The target is a cyclin-dependent kinases regulatory subunit from Bilateria, a small protein that partners cell-cycle kinases. The binder is a nanobody, numbered sequentially along its chain.

Target sequence: MSKDIYYSDKYYDEQFEYRHVVLPKELVKMVPKTHLMTEAEWRSIGVQQSRGWIHYMIHKPEPHILLFRRPKTD

Starting nanobody: QVQLQESGGGLVQAGGSLRLSCAASGRISDDDAMGWFRQAPGKEREFVTAIIWGIGGTNYADSVKGRFTISRDNAKNTAYLQMNSLKPEDTAVYYCAGGSFLYLRAPERYPYWGQGTQVTVSS

A model of the two together, with the target as the first chain:
């Protein structure tokens, strides 16, 4: 299950660290098209990552690519 | 459809600086990444850094963190690599690459490559 979800390397600007997660076809229909997911929602889909990640943008061309960011800990 | 051309390579003493440019012909979308890779004689091509064109997010190899800075100028369709505190082990051909933001560190995921520019750091 978790092997089918791709977790990208992190990338950074001055304020945030970022990552994207690519869902397999089977999970795409579980992604809301009109609102950003809460932590409970993306965990319920099967995304496994530490606390604090915010689903900050819907990637409309390919909505199964989930875009996350969180404040840098420095 | 995108052509990439590096410039700015050369010979520099250890501790010195160089700035590489990568000019792109054609359109770069917000979902594209521009990466820098390098290859020393007898070694495999290795990831140096990449920038995501739209948001400007960056990723650096551990060996260059704090010494190298990637940036881009959207109006000029150009990415830059500022290399400071250069060491002899930085000697390599440096390649600019263009591709999707999805796989920043993987050279096989970049369809577009420049010809390379030589950087030589003397001790």

The target's site spans strands carrying Tyr18, His20, Val22, Ile65 and Leu67, and loops that include Tyr6, Ser8 to Tyr12, Met57, His59 and Glu62. The starting nanobody meets it mainly through its CDR2 and CDR3 loops. All structures and outcomes here come from prediction, and real binding may differ.

## Positions 55 and 101

What is the expected affinity change for Ile55→Val/Phe101→His? A large decrease. In the starting design, CDR2's Ile55 rests against target Tyr11 and Tyr18, and CDR3's Phe101 against target His20, His59 and Leu67. The variant cannot be placed reliably. Shortening one hydrophobic side chain and making the other polar may weaken both patches, but their effects cannot be separated. The starting design stays.

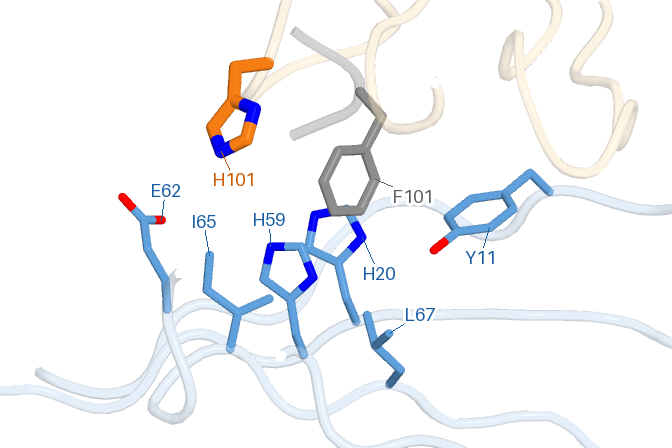
Phe101→His, overlaid on the earlier pose near target His20, His59 and Leu67, with the old side chain gray, the new one orange and target residues blue. The close-ups each come from a single predicted structure, whose polar contacts are dashed; only those that persist from model to model count as bonds in the text.

## Positions 104 and 106

Does Leu104→Trp/Ala106→Ser hurt binding? No, it is predicted to help. In CDR3, Leu104 touches only target Tyr11, whereas tryptophan's broad ring also reaches Asp9 and Lys10. Neither residue at 106 makes lasting contact, and the binder's Leu102 stops packing against target His20. The wider coverage plausibly explains the gain, though neither substitution is tested alone. Both are carried forward.

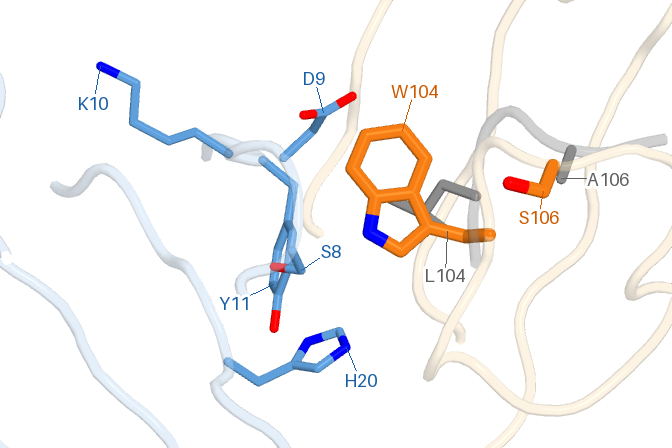
Leu104→Trp/Ala106→Ser with target Asp9, Lys10 and Tyr11.

## Position 102

Should Leu102→Thr bind worse than the best design so far? Yes, far worse in the prediction. CDR3's Leu102 hydrogen-bonds through its backbone to target His20 and leans on Ile65. With threonine, no dependable pose emerges, perhaps because this design needs the hydrophobic contact. Leucine stays.

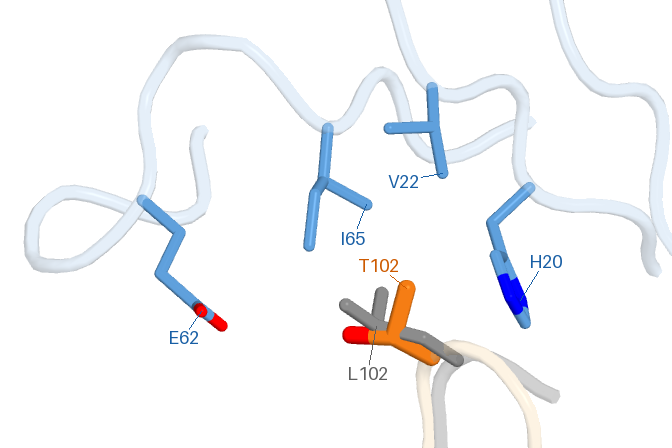
Leu102→Thr near target His20, Val22 and Ile65.

## Position 105

What's the verdict on Arg105→Glu? Unfavourable, with much weaker predicted binding. CDR3's Arg105 lies against target Asp9 and forms a salt bridge with it. Glutamate would put two negative charges together, which probably explains why the variant finds no convincing pose. Arginine is retained.

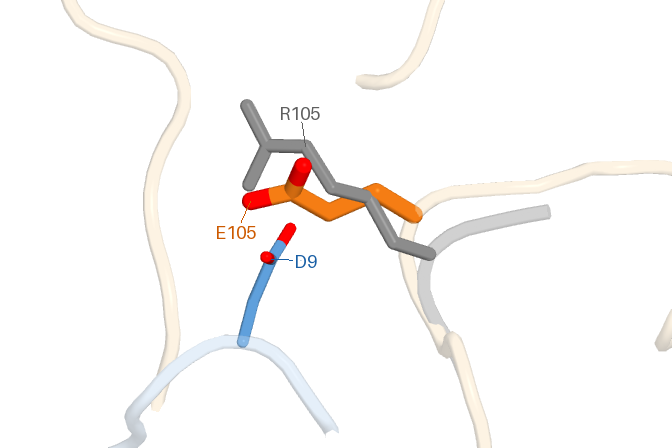
Arg105→Glu, overlaid on the earlier pose beside target Asp9.

## Position 31

How is affinity expected to change with Asp31→Arg? It increases. CDR1's Asp31 only grazes target His59 and Pro61. Arginine packs against His59 and forms a salt bridge with Glu62, while the binder's Phe101 gives up its His59 contact. A long, positive side chain likely suits this acidic neighbour better than a short, negative one. This becomes the best design so far.

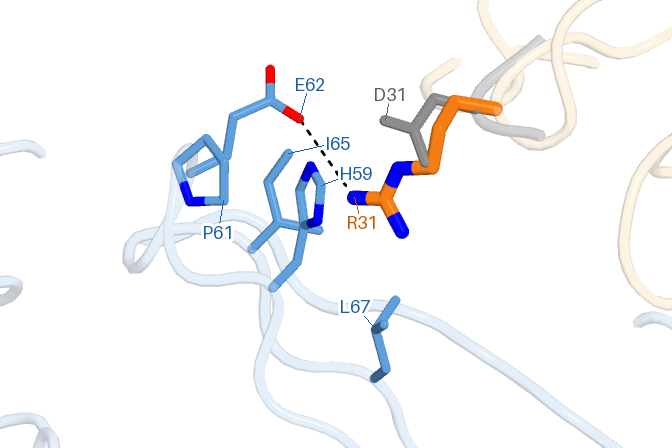
Asp31→Arg with target His59, Pro61 and Glu62.

## Position 103

Does Tyr103→Ala hurt binding? Yes, severely, according to the prediction. CDR3's Tyr103 sits against target Tyr6, and without its ring the nanobody has no reliable placement. The aromatic pairing appears to be an anchor, and tyrosine stays.

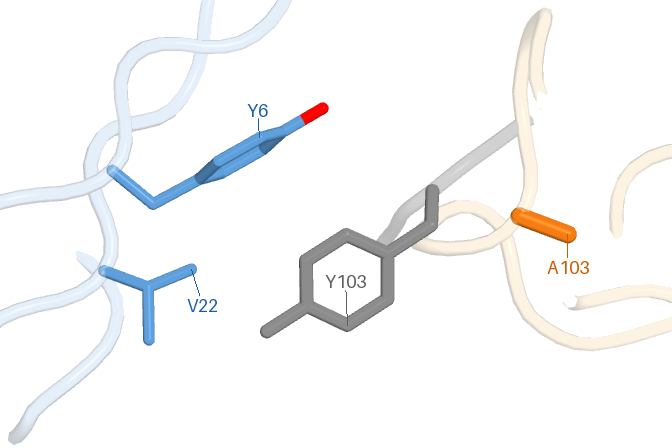
Tyr103→Ala, overlaid on the earlier pose near target Tyr6 and Val22.

## Position 58

Should Thr58→Ala bind worse than the best design so far? Yes, it is modelled as weaker. Both residues make the same backbone-to-backbone hydrogen bond from CDR2 to target Tyr12. Elsewhere, the binder's Arg105 loses its packing against target Asp9, but the contacts offer no direct explanation. Threonine is kept.

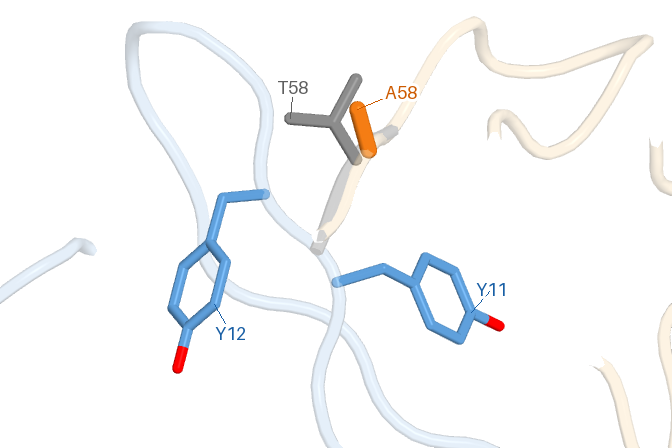
Thr58→Ala beside target Tyr11 and Tyr12.

## Position 102 with Arg31 present

What's the verdict on Leu102→Thr in the current design? Favourable: predicted binding improves. Threonine keeps the backbone hydrogen bond to target His20 and loses the Ile65 contact, which does not explain a gain. The only sequence difference from the earlier trial is the binder's Arg31, whose added hold may make leucine's packing dispensable. A substitution's effect can depend on its background, and Thr102 is now carried forward.

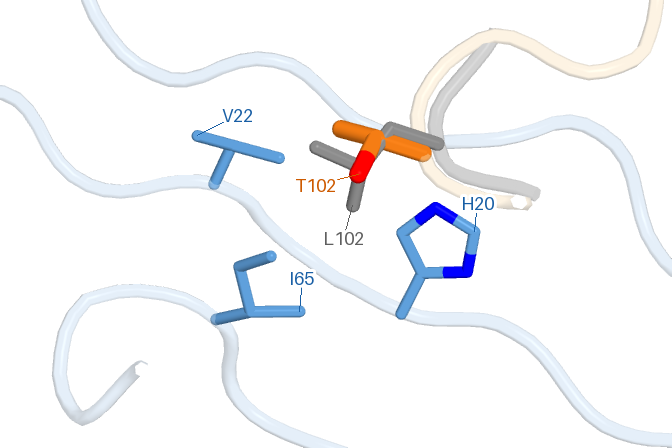
Leu102→Thr with target His20, Val22 and Ile65.

## Positions 57 and 101

What affinity change is expected for Gly57→Asp/Phe101→His? A large decrease. CDR2's Gly57 just brushes target Tyr11 and Tyr12, while Phe101 lies against target His20 and Leu67. The variant yields no trustworthy pose. Both trials containing His101 fare badly, suggesting a preference for a nonpolar ring, but each includes another substitution. Neither change is kept.

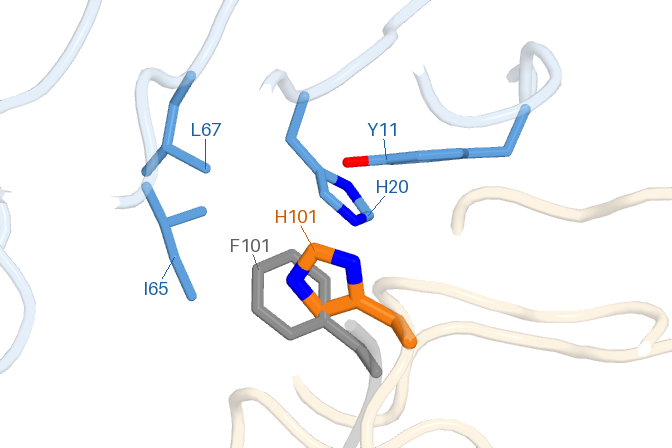
Phe101→His, overlaid on the earlier pose near target His20, Ile65 and Leu67.

## Position 55

Does Ile55→Tyr hurt binding? Yes, the predicted loss is large. Isoleucine nestles against target Tyr11 and Tyr18, whereas tyrosine leaves both and contacts Met57. Its ring may be too bulky for the original spot, and the new contact seems a poor exchange. Ile55 remains.

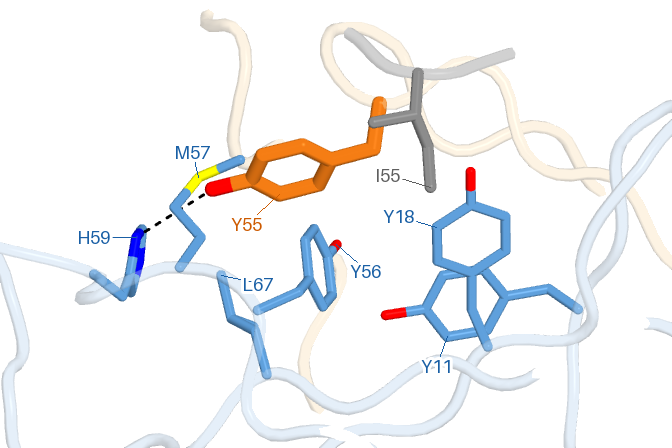
Ile55→Tyr among target Tyr11, Tyr18 and Met57.

## The positive charge at 31

Should Arg31→Lys bind worse than the best design so far? No, about the same is expected. Lysine keeps the contact with target His59 and adds Pro61, but lacks the Glu62 salt bridge. That bridge therefore seems replaceable when a long, positive side chain remains. With no gain, arginine stays.

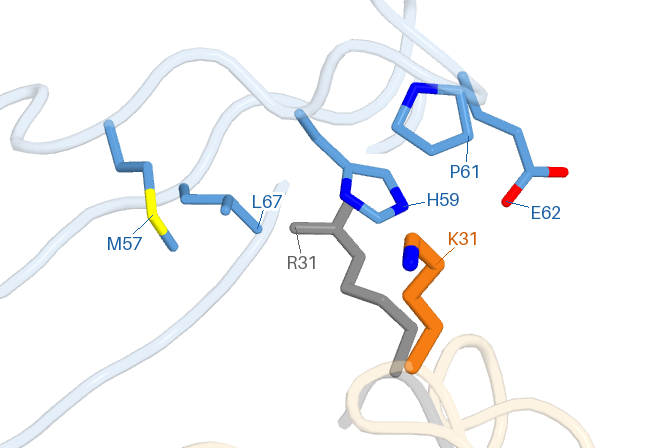
Arg31→Lys with target His59, Pro61 and Glu62.

## Side-chain size at 102

What's the verdict on Thr102→Ser? Unfavourable, with far weaker binding predicted. The backbone bond to target His20 survives, but the binder's Arg31 loses its salt bridge to target Glu62. Since Lys31 manages without that bridge, this is unlikely to be the whole explanation. Threonine's extra methyl group may help hold CDR3 in shape, and Thr102 is retained.

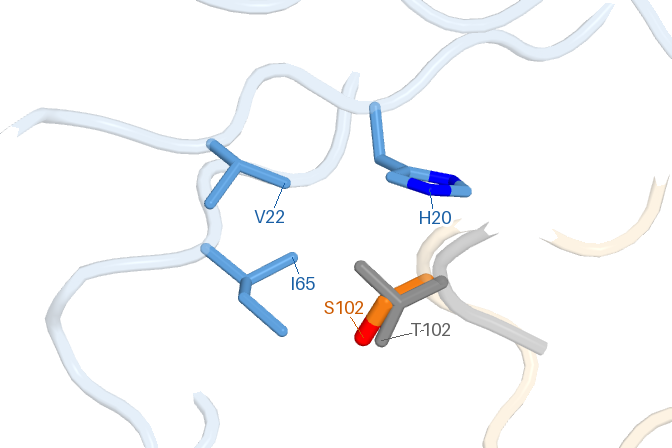
Thr102→Ser near target His20, Val22 and Ile65.

## A charge at 58

What is the expected affinity change for Thr58→Arg? None to speak of. The backbone hydrogen bond to target Tyr12 persists, and arginine adds no steady contact. The position seems to work largely through its backbone, although alanine's result shows that the side chain is not irrelevant. Threonine stays.

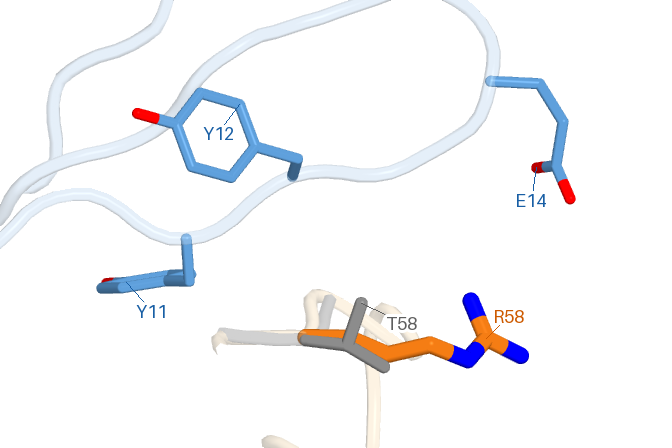
Thr58→Arg near target Tyr11, Tyr12 and Glu14.

## Positions 31 and 57

Does Arg31→Tyr/Gly57→Pro hurt binding? Yes, the modelled drop is large. Tyr31 still meets target His59 but cannot form the Glu62 salt bridge. Pro57 presses against target Tyr11, Tyr12 and Tyr18, while the binder's Ile55 loses both its tyrosine contacts. Rigid proline may reshape CDR2, though the lost charge could also contribute. Both are discarded.

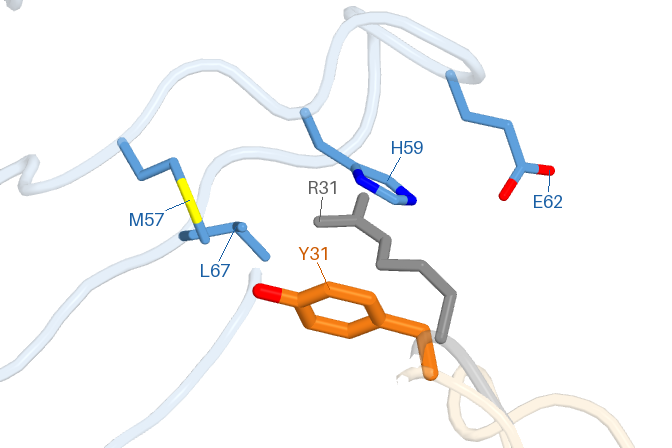
Arg31→Tyr with target Met57, His59 and Glu62.

## Positions 57 and 103

Should Gly57→Asp/Tyr103→Arg bind worse than the best design so far? Yes, much worse by prediction, and its placement is uncertain. Aspartate adds charge where glycine skims target Tyr11 and Tyr12, and arginine replaces the ring that meets target Tyr6. The result agrees with Tyr103→Ala, but either substitution could be responsible. Neither is adopted.

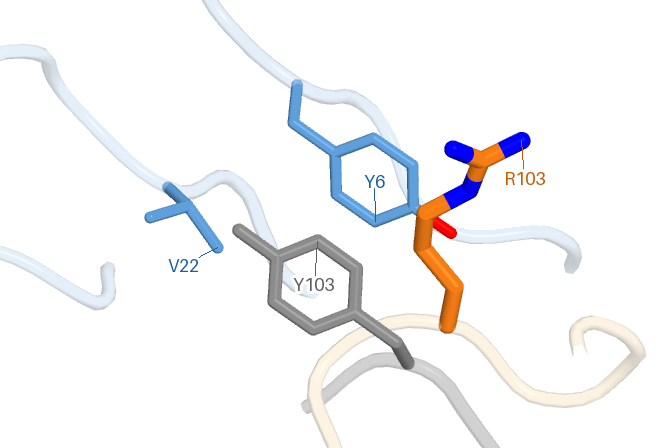
Tyr103→Arg, overlaid on the earlier pose near target Tyr6 and Val22.

## A neutral residue at 105

What's the verdict on Arg105→Met? Unfavourable, with weaker predicted binding. Methionine lies against target Asp9 but cannot replace the salt bridge. Positive arginine fares best, neutral methionine worse, and negative glutamate far worse in an earlier design, suggesting that charge drives this position. Arg105 stays.

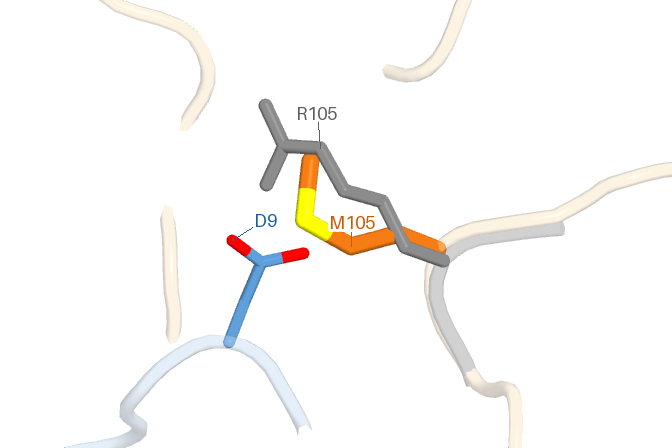
Arg105→Met beside target Asp9.

## What the target wants

The best design overall carries Asp31→Arg/Leu102→Thr/Leu104→Trp/Ala106→Ser. It is predicted to bind far better than the start, with a confidently modelled interface.

Final nanobody: QVQLQESGGGLVQAGGSLRLSCAASGRISDRDAMGWFRQAPGKEREFVTAIIWGIGGTNYADSVKGRFTISRDNAKNTAYLQMNSLKPEDTAVYYCAGGSFTYWRSPERYPYWGQGTQVTVSS

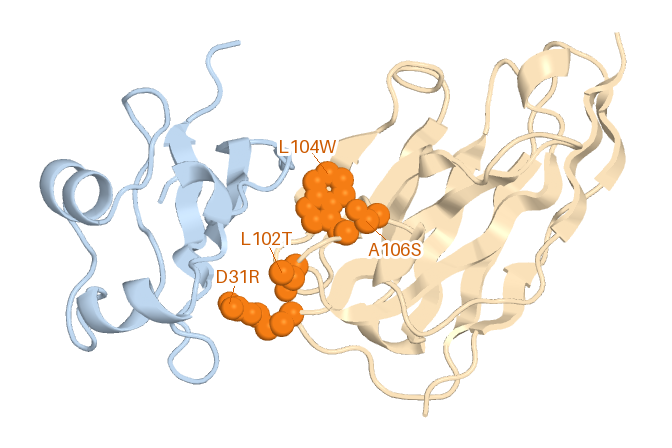
The whole final complex, with the target pale blue, the binder pale orange and side chains that differ from the start as orange spheres.

The predictions favor positive residues facing the target's acidic loop residues: Arg105 at Asp9, and arginine or lysine at 31 near His59 and Glu62. They also favor ring contacts from CDR3, most clearly Tyr103 on target Tyr6. Phe101 on target His20 and Leu67, and Trp104 on target Asp9 and Tyr11, have support only from paired substitutions.

In CDR2, the favored arrangement has compact, hydrophobic Ile55 against target Tyr11 and Tyr18, with glycine at 57. Ile52 also touches target Tyr11, and Asn59 bonds to the backbone of target Lys10, though neither is varied. Backbone hydrogen bonds link binder position 58 to target Tyr12, where threonine or arginine serves, and position 102 to target His20, where threonine is favored with Arg31 present.

The predictions argue against removing or reversing the charge at 105, tyrosine at 55, alanine at 58 or 103, and serine at 102. Histidine at 101 and aspartate or proline at 57 are also suspect, although none is tested alone.